# Fitting a minibinder to a Streptomyces epimerase

An arginine sits on a loop of our target, a Streptomyces epimerase, offering a binder both a positive charge and a long side chain to lean against. The site also includes a hydrophobic helical stretch, a glycine-rich loop and other charged residues.

The target sequence: MKLTVLGASGGVGRQLVTHALADGHRVTAALRSPEKLTERHERLTVVRTDPLDAASVKTVVDGADAVLSGIGQAGRHDPLRPASTSARAVTEAMTATGVRRLVVVSAGPLNRTGAGQPFLSHRVLGPLLWAALKDVYTDLERMEAVLRDSRLDWTAVRPPRLLDRPGEGRYRHAVEAGPAGATITRADVARAMLDFLPDTRTYGHAVGISR

The starting minibinder, 94 residues long: SEITTVIVEFIYEGNRRIMIAILELLTEETDDDGNIYDTIRADVRITNLDTGNIVLDTVPIYLRFTPDGDMDIMLEIYLIYADDLELFEAIKNQ

Backbone model:
């Protein structure tokens, strides 16, 4: 497939580029600072892109088969609201170009009913995380609302705590629920996002993942 | 200086429980690119309202926000003492 990866210099974004190329895809890596991605590959194109600007995003999504996004915040308090702002730009650009498949990174604490979660994870850890990271989760909540209002074939992947170590090559997942695991590697998040591209059961859904 | 109080009431094992947690920004680290890494300490107390017993007496839980650089993936949230919820429940005594 021809894939556009937004946030390609981030931890999950780098893993998306690496794993997508290994799977044989052609990859357009779109990021604000192209110099931060030093990987070279004959099927990799790196493009300077403002992910918050629909016109900028349109230039990199036109002609793609799917878009994957790992856009997030530089700190707990980001006035740019990058998750929701990029979601608006991306969905506008994709609608304008006829590209339908979108997979984005969200977060497990957005599973507010606690479906599939251990009771105390939902009733104790969840409220603590929301209190500490209110702006992060509020922005992701706005992002998911933008996706739900779109006509795109979107998936919001909701990981728990991310780890920087080699991927296991496997993960648990649950549509509109959370699996019970407390962690996942960034490599395995990327693996899940790529696996979900053709999986129509994930279209129009938030999907919890974990180790 | 950033302090937040969390109060949650729930039923667990047939008793009313109340969690009172005080969250405080412990450290804030900024890298050369302006990314901010926050560590928040949550001092958590859980009381059994039906017995008056303290179930969890002011246990610290550390929450760390780790941005992933230039507006990229930044959802690294970890809990030093609750990496596994079974461990967290074991601390609460059976």
């Amino acid at each position: 497939m021809k894939l556009t990866v937004l946030g390609a210099s981030g931890g999950v974004g780098r893993q998306l580029v690496t794993h997508a190329l290994a799977d044989g895809h052609r990859v357009t890596a779109a990021l604000r600072s192209p110099e931060k991605l030093t990987e070279r590959h004959e099927r990799l194109t790196v493009v300077r892109t403002d992910p918050l600007d629909a016109a900028s995003v349109k230039t990199v999504v036109d002609g793609a088969d799917a878009v994957l996004s790992g856009i997030g915040q530089a700190g707990r308090h980001d006035p740019l609201r990058p998750a929701s702002t990029s979601a608006r730009a991306v969905t506008e650009a994709m609608t304008a170009t006829g590209v339908r498949r979108l997979v984005v990174v969200s977060a497990g604490p957005l599973n507010r009913t606690g479906a599939g979660q251990p009771f105390l994870s939902h009733r104790v850890l969840g409220p603590l995380l929301w209190a500490a990271l209110k702006d992060v989760y509020t922005d992701l909540e706005r992002m998911e609302a933008v996706l739900r209002d779109s006509r795109l074939d979107w998936t919001a992947v909701r990981p728990p705590r991310l780890l920087d170590r080699p991927g296991e090559g496997r993960y648990r997942h649950a549509v509109e629920a959370g699996p019970a695991g407390a962690t996942i590697t960034r490599a395995d998040v990327a693996r899940a996002m790529l696996d979900f591209l053709p999986d129509t059961r994930t279209y129009g859904h938030a999907v919890g993942i974990s180790r | 200086s950033e302090i937040t109080t969390v109060i949650v009431e729930f039923i667990y094992e047939g008793n009313r429980r109340i969690m009172i947690a005080i969250l405080e920004l412990l450290t804030e680290e900024t890298d050369d690119d302006g990314n901010i890494y926050d560590t928040i300490r949550a001092d958590v107390r859980i009381t059994n309202l039906d017995t008056g017993n303290i179930v969890l007496d002011t246990v610290p839980i550390y929450l760390r926000f780790t941005p992933d650089g230039d507006m990229d993936i930044m959802l690294e949230i970890y809990l030093i003492y609750a990496d596994d919820l079974e461990l967290f429940e074991a601390i609460k005594n059976q």

That arginine is target Arg76, initially paired with binder Glu2 and Asp38. Every structure and binding effect here comes from computation rather than experiment. Each candidate is built from and compared with the baseline, the best design so far, and all changes are to the binder.

## 1. Phe65His

Problem: Is Phe65His predicted to retain, exceed or fall short of the baseline's binding?

Solution: It roughly retains it. On binder strand 4, phenylalanine touches target Gly75, Arg76, Leu133 and Val136, while the smaller, more polar histidine keeps only Gly75. That wider packing appears dispensable here. The baseline stays.

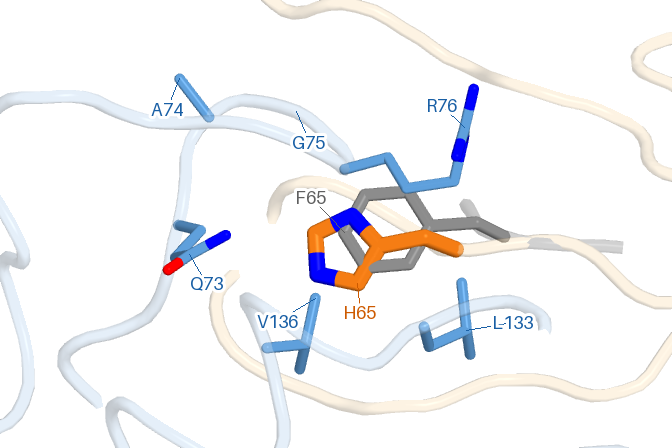
Phe65His, with the old side chain gray, the new one orange, and target residues including Gly75, Arg76, Leu133 and Val136 blue. In every panel, a dashed line is a polar contact in that particular model; the text follows the consensus of the predictions, so the two can differ.

## 2. Asp68Pro and Met74Glu

Problem: Do Asp68Pro and Met74Glu make a better predicted binder?

Solution: Yes, they do. Proline at loop position 68 gives up a salt bridge to target Arg186 and a hydrogen bond to target Gly11. On strand 5, glutamate replaces a scarcely engaged methionine and takes over the bridge. A stiffer loop or a better-placed charge could be responsible, and both changes enter the baseline.

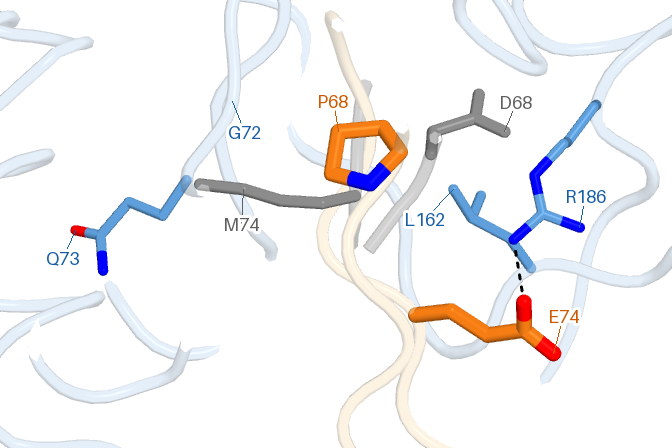
Met74Glu and Asp68Pro near target Gly72, Gln73, Leu162 and Arg186, with the old binder overlaid on the new pose.

## 3. Phe65Pro and Leu75Ile

Problem: How is predicted binding affected by Phe65Pro with Leu75Ile?

Solution: Negatively. Binder Pro65 keeps only target Arg76, and binder Ile36 loses its backbone hydrogen bond to target Ala74, although Ile75 on binder strand 5 reaches target Val136. Proline lacks a backbone amide hydrogen and may distort strand 4, but its effect is not isolated.

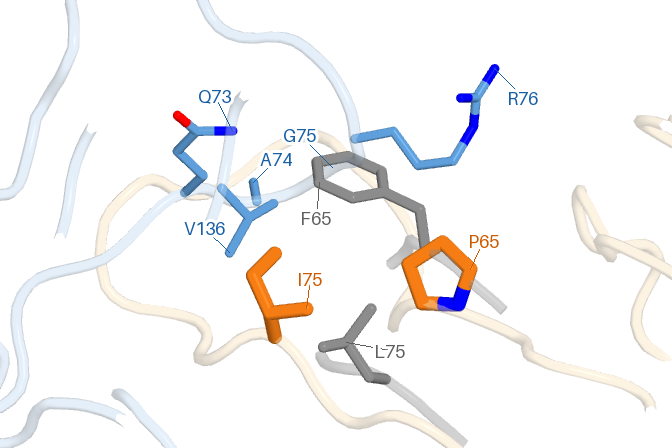
Leu75Ile and Phe65Pro near target Ala74, Arg76 and Val136.

## 4. Asn35Val and Glu74Asp

Problem: Do Asn35Val and Glu74Asp compromise predicted binding?

Solution: Yes, they compromise it. Position 35, on strand 3, only grazes target Ala74 either way. The shorter acid at 74 trades its salt bridge with target Arg186 for hydrogen bonds to the backbone of target Val12 and Gly13. That may be a poor exchange, though the valine could contribute too.

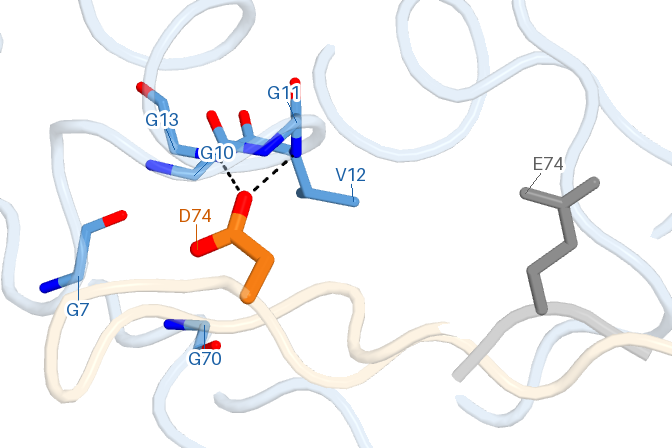
Glu74Asp near target Gly11, Val12 and Gly13.

## 5. Pro68Leu

Problem: Does Pro68Leu do anything to modelled binding?

Solution: Yes, it weakens it. Neither residue makes much contact, but with leucine, binder Ile36 and Pro67 let go of target Ala74, and binder Phe65 leaves target Gly75. Proline plausibly shapes the loop in a way that positions its neighbours.

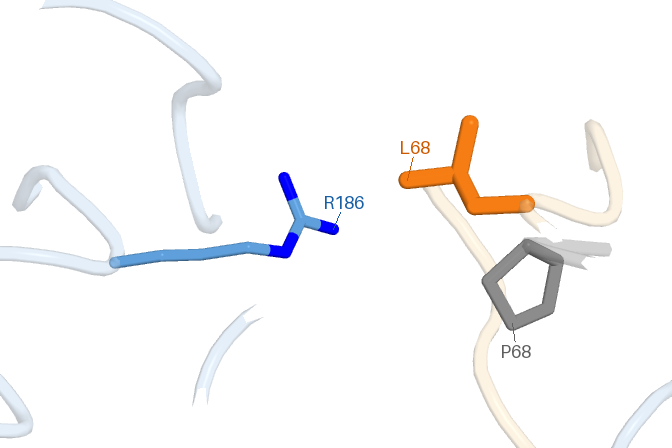
Pro68Leu beside target Arg186.

## 6. Asp57Phe

Problem: Does Asp57Phe match, exceed or fall short of the baseline's predicted binding?

Solution: It exceeds it by a wide margin and becomes the baseline. The strand 4 aspartate has no lasting target contact, and phenylalanine only brushes target Val124. The binder shifts, bringing its Leu63 against target Arg76 and Leu133. Replacing a charge near a hydrophobic helix may help, but direct contact does not explain so large a gain.

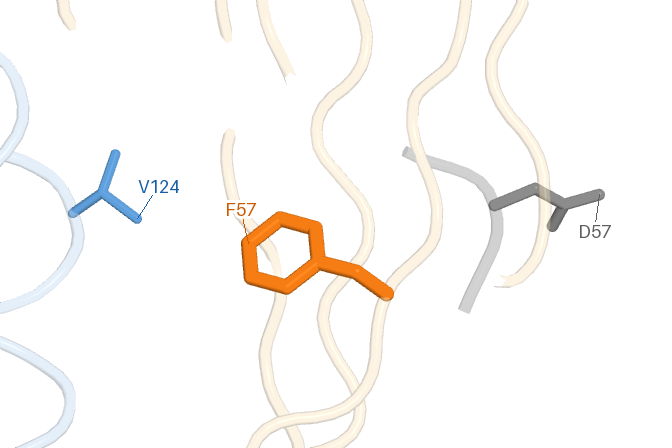
Asp57Phe beside target Val124, with the old binder overlaid on the new pose.

## 7. Phe10Tyr and Ala90Arg

Problem: Are Phe10Tyr and Ala90Arg expected to make a better binder?

Solution: No, a far worse one. On strand 1, tyrosine keeps target Phe119 and Arg123 but loses Val124 as the pose moves. In the binder's helix, alanine skims target Leu120, whereas arginine finds no stable partner. Both changes add polarity near a hydrophobic surface, so either could be costly.

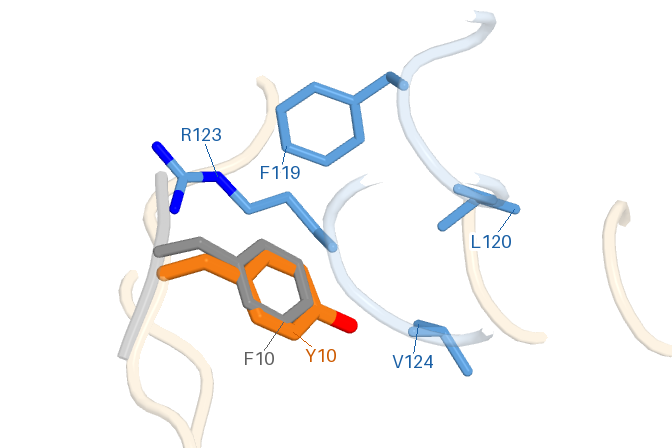
Phe10Tyr among target Phe119, Leu120, Arg123 and Val124.

## 8. Glu74Asp

Problem: How does Glu74Asp alone affect computed binding?

Solution: Very negatively. In this baseline, binder Glu74 pairs with target Arg161. Aspartate, one methylene shorter, pairs with target Arg186 instead and lies near the negative target Asp164 in a shifted pose. Since the charge is unchanged, reach seems to matter here.

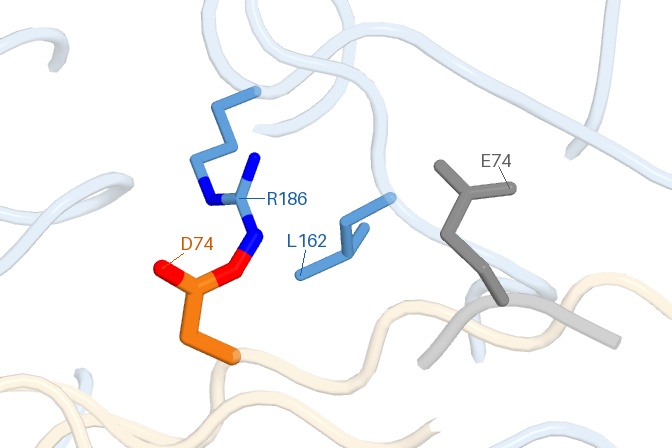
Glu74Asp near target Leu162 and Arg186.

## 9. Glu9Thr and Asp38Glu

Problem: Do Glu9Thr and Asp38Glu compromise predicted binding?

Solution: Yes, severely. On strand 3, binder Glu38 adds a salt bridge to target Arg76, but Thr9 on binder strand 1 loses the backbone hydrogen bond to target Arg123, and the binder moves. Whichever change is responsible, an added salt bridge does not guarantee a gain.

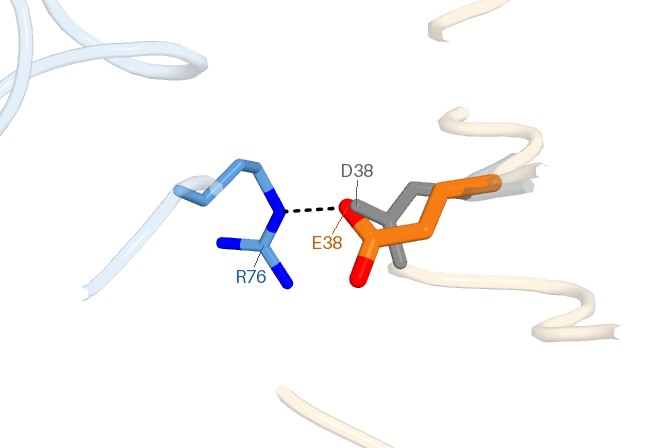
Asp38Glu beside target Arg76.

## 10. Asp38Lys

Problem: Does Asp38Lys have any effect on modelled binding?

Solution: Yes, it weakens it greatly. Lysine rests against target Arg76 as aspartate does, but puts two positive charges together. The pose shifts, and binder Asp70 leaves target Gly10 and Gly11. Repulsion is a likely contributor.

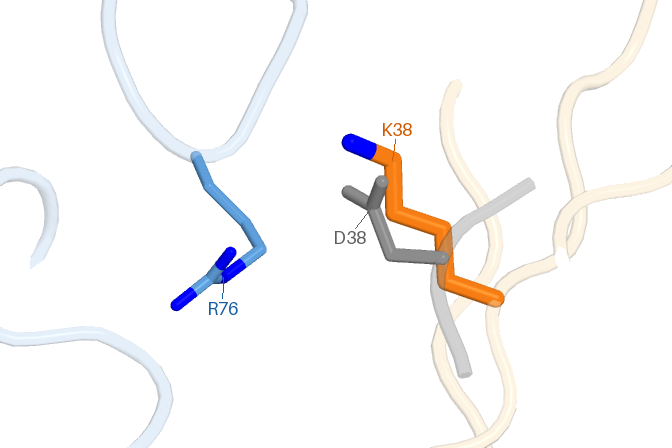
Asp38Lys beside target Arg76.

## 11. Ile73Met and Ile91Val

Problem: With Ile73Met and Ile91Val, does predicted binding hold, rise or fall?

Solution: It holds about level. On strand 5, methionine exchanges target Leu133 for Leu129 and Arg161, adding a backbone hydrogen bond to the latter. In the binder's helix, the smaller valine loosens contact with target Leu120 and Val124. The effects may cancel, or both may be small. Neither change is kept.

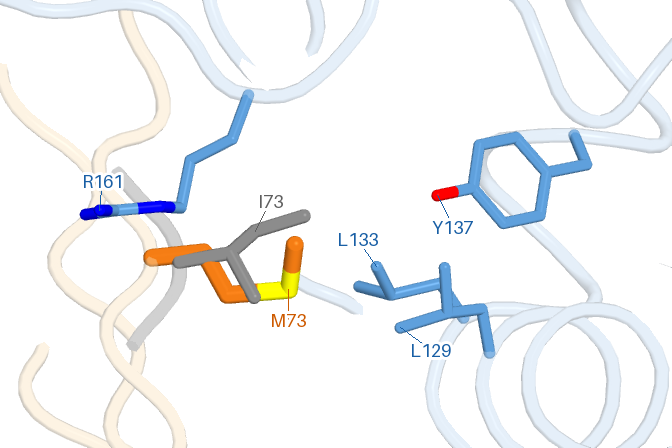
Ile73Met among target Leu129, Leu133, Tyr137 and Arg161.

## 12. Ala21Val and Asp72Arg

Problem: Do Ala21Val and Asp72Arg yield a better predicted binder?

Solution: No, a much worse one. Valine on strand 2 gains packing against target Leu128, while arginine on strand 5 forfeits the salt bridge to target Arg186 and settles by target Gly10. Hydrophobic contacts from binder strand 3 disappear as the pose changes. The charge reversal is a reasonable suspect, but it is not tested alone.

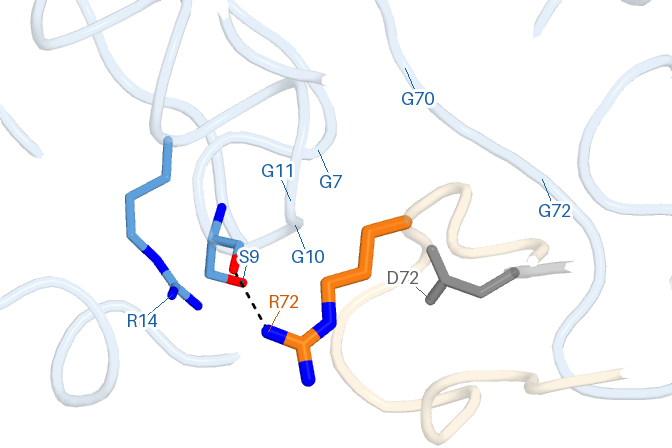
Asp72Arg near target Ser9, Gly10, Gly11 and Arg14.

## 13. Gln94Asn

Problem: How does computed binding respond to Gln94Asn?

Solution: It drops sharply. The binder's terminal glutamine lies against target Leu120 and Ser121 and hydrogen-bonds to that serine's backbone. Asparagine holds none of these contacts, and the pose shifts. It offers the same amide on a shorter side chain, which probably cannot span the gap.

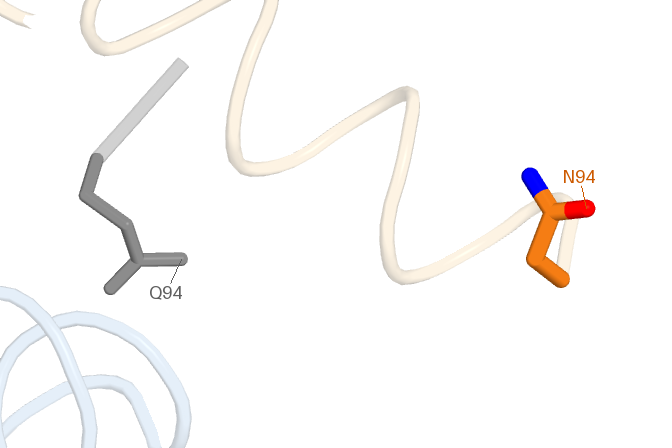
Gln94Asn, with no target residue close enough to be drawn.

## 14. Val8Asp and Asp70Glu

Problem: Is predicted binding compromised by Val8Asp with Asp70Glu?

Solution: Yes, heavily. Position 8, on strand 1, swaps hydrophobic contact with target Pro127 for a salt bridge to target Arg123. Position 70, on strand 5, leaves target Gly10 and Gly11 for Lys36. The binder adopts a different pose altogether, and neither change can be singled out.

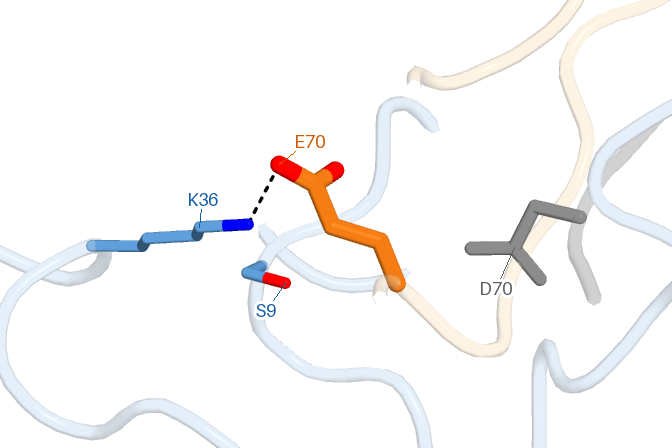
Asp70Glu near target Ser9 and Lys36.

## 15. Leu25Phe and Phe65Pro

Problem: Do Leu25Phe and Phe65Pro alter modelled binding at all?

Solution: Yes, they make it far weaker. The new ring on strand 2 reaches target Arg76, but position 65 loses target Ala74, Gly75, Arg76 and Val136 in a shifted pose. Because histidine is tolerated there in the starting design, backbone distortion seems likelier than lost packing alone, though proline again comes with a second change.

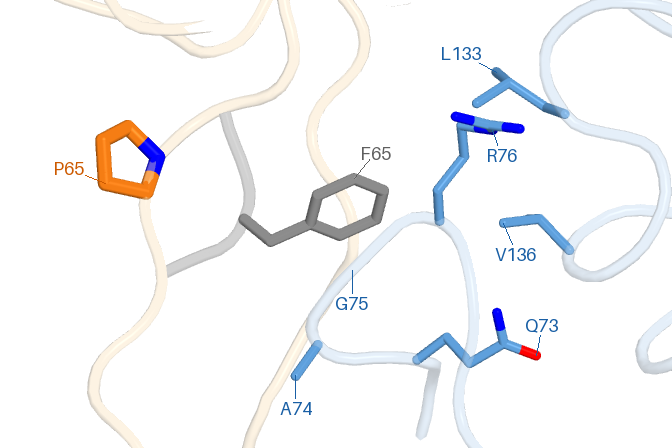
Phe65Pro near target Ala74, Gly75, Arg76 and Val136.

## 16. Glu2Gln

Problem: Is Glu2Gln expected to retain, exceed or fall short of the baseline's binding?

Solution: It more or less retains it. The neutral glutamine loses a salt bridge to target Arg76 and a hydrogen bond to target His77. Such contacts on a terminal loop may be worth little because water competes for them. The baseline keeps its glutamate.

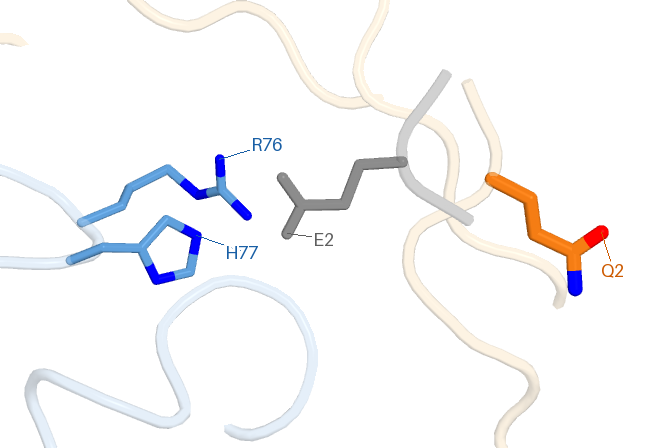
Glu2Gln near target Arg76 and His77.

## 17. Asp70Leu and Met71Trp

Problem: Do Asp70Leu and Met71Trp improve predicted binding?

Solution: No, they worsen it. On strand 5, leucine cannot reproduce aspartate's hydrogen bond to the backbone of target Gly11. The bulky tryptophan meets target Gly72, giving up methionine's contacts with target Leu133 and Val136 and its backbone hydrogen bond to target Arg186. Either loss could account for the decline.

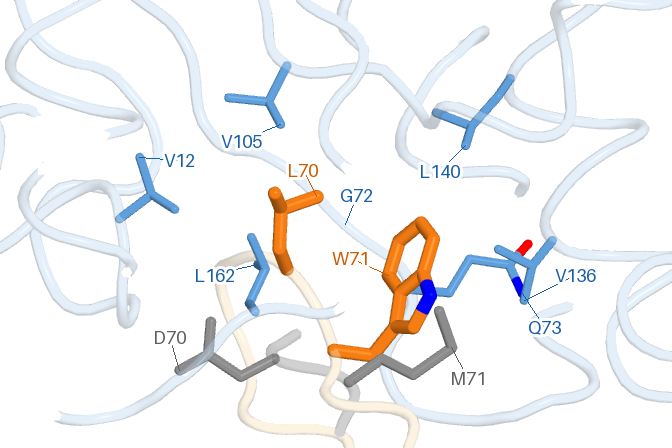
Met71Trp and Asp70Leu near target Val12, Gly72, Val105 and Val136.

## 18. Met19Gln

Problem: How is computed binding affected by Met19Gln?

Solution: It suffers greatly. Methionine on strand 2 sits against target Val124, whereas the similarly sized but polar glutamine makes no lasting contact. The binder shifts, and its Leu23, Val44 and Ile46 lose target Ala132, Leu128 and Val124, respectively. This patch probably cannot satisfy an amide's need for hydrogen bonds.

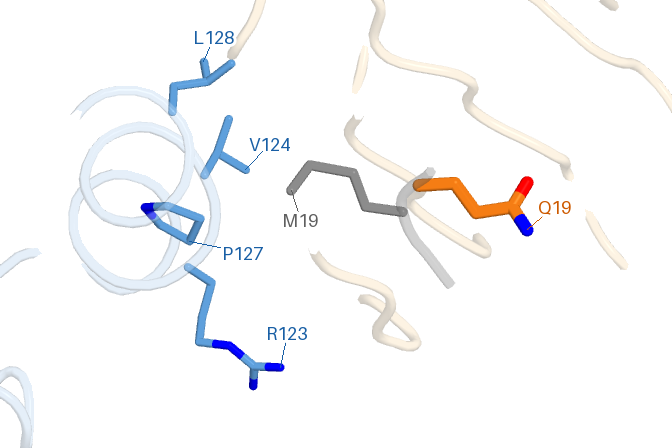
Met19Gln near target Arg123, Val124, Pro127 and Leu128.

## What this target wants

The best design is candidate 6, which carries Asp57Phe, Asp68Pro and Met74Glu. It is predicted to bind far better than the start, with a confidently modelled interface.

Its sequence: SEITTVIVEFIYEGNRRIMIAILELLTEETDDDGNIYDTIRADVRITNLDTGNIVLFTVPIYLRFTPPGDMDIELEIYLIYADDLELFEAIKNQ

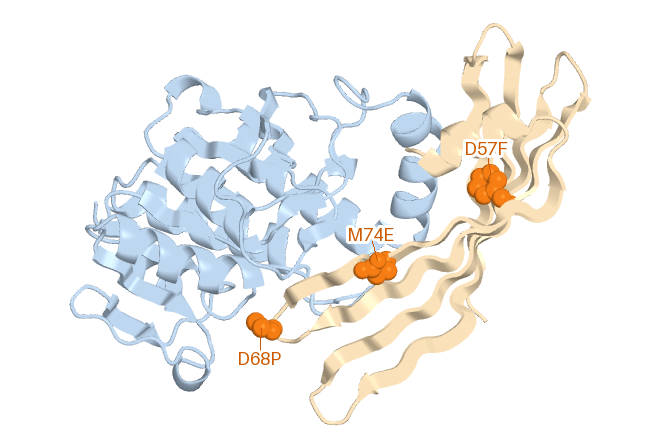
The final complex, with the target pale blue, the binder pale orange and the side chains that differ from the start as orange spheres.

The predictions favor a nonpolar face against the target's helical stretch from Phe119 to Ala132. Binder Val8, Phe10, Met19, Leu23, Val44 and Ile46 supply much of it, and added polarity is best avoided, most clearly at position 19. They also favor phenylalanine at binder position 57 and proline at 68, although neither makes much direct contact.

Among polar contacts, the predictions favor side chains with enough reach: binder Glu74 for target Arg161, and binder Gln94 for the backbone of target Ser121. Binder Asp70, Met71 and Asp72 look worth keeping against the target's glycine-rich loop, Leu133 and Arg186, respectively, though that evidence comes from paired changes.

Around target Arg76, the predictions favor keeping binder Asp38, while tolerating glutamine at binder position 2 and, in the starting design, histidine at 65. They argue against a positive charge at 38, shorter side chains at 74 and 94 and, less certainly, proline at 65.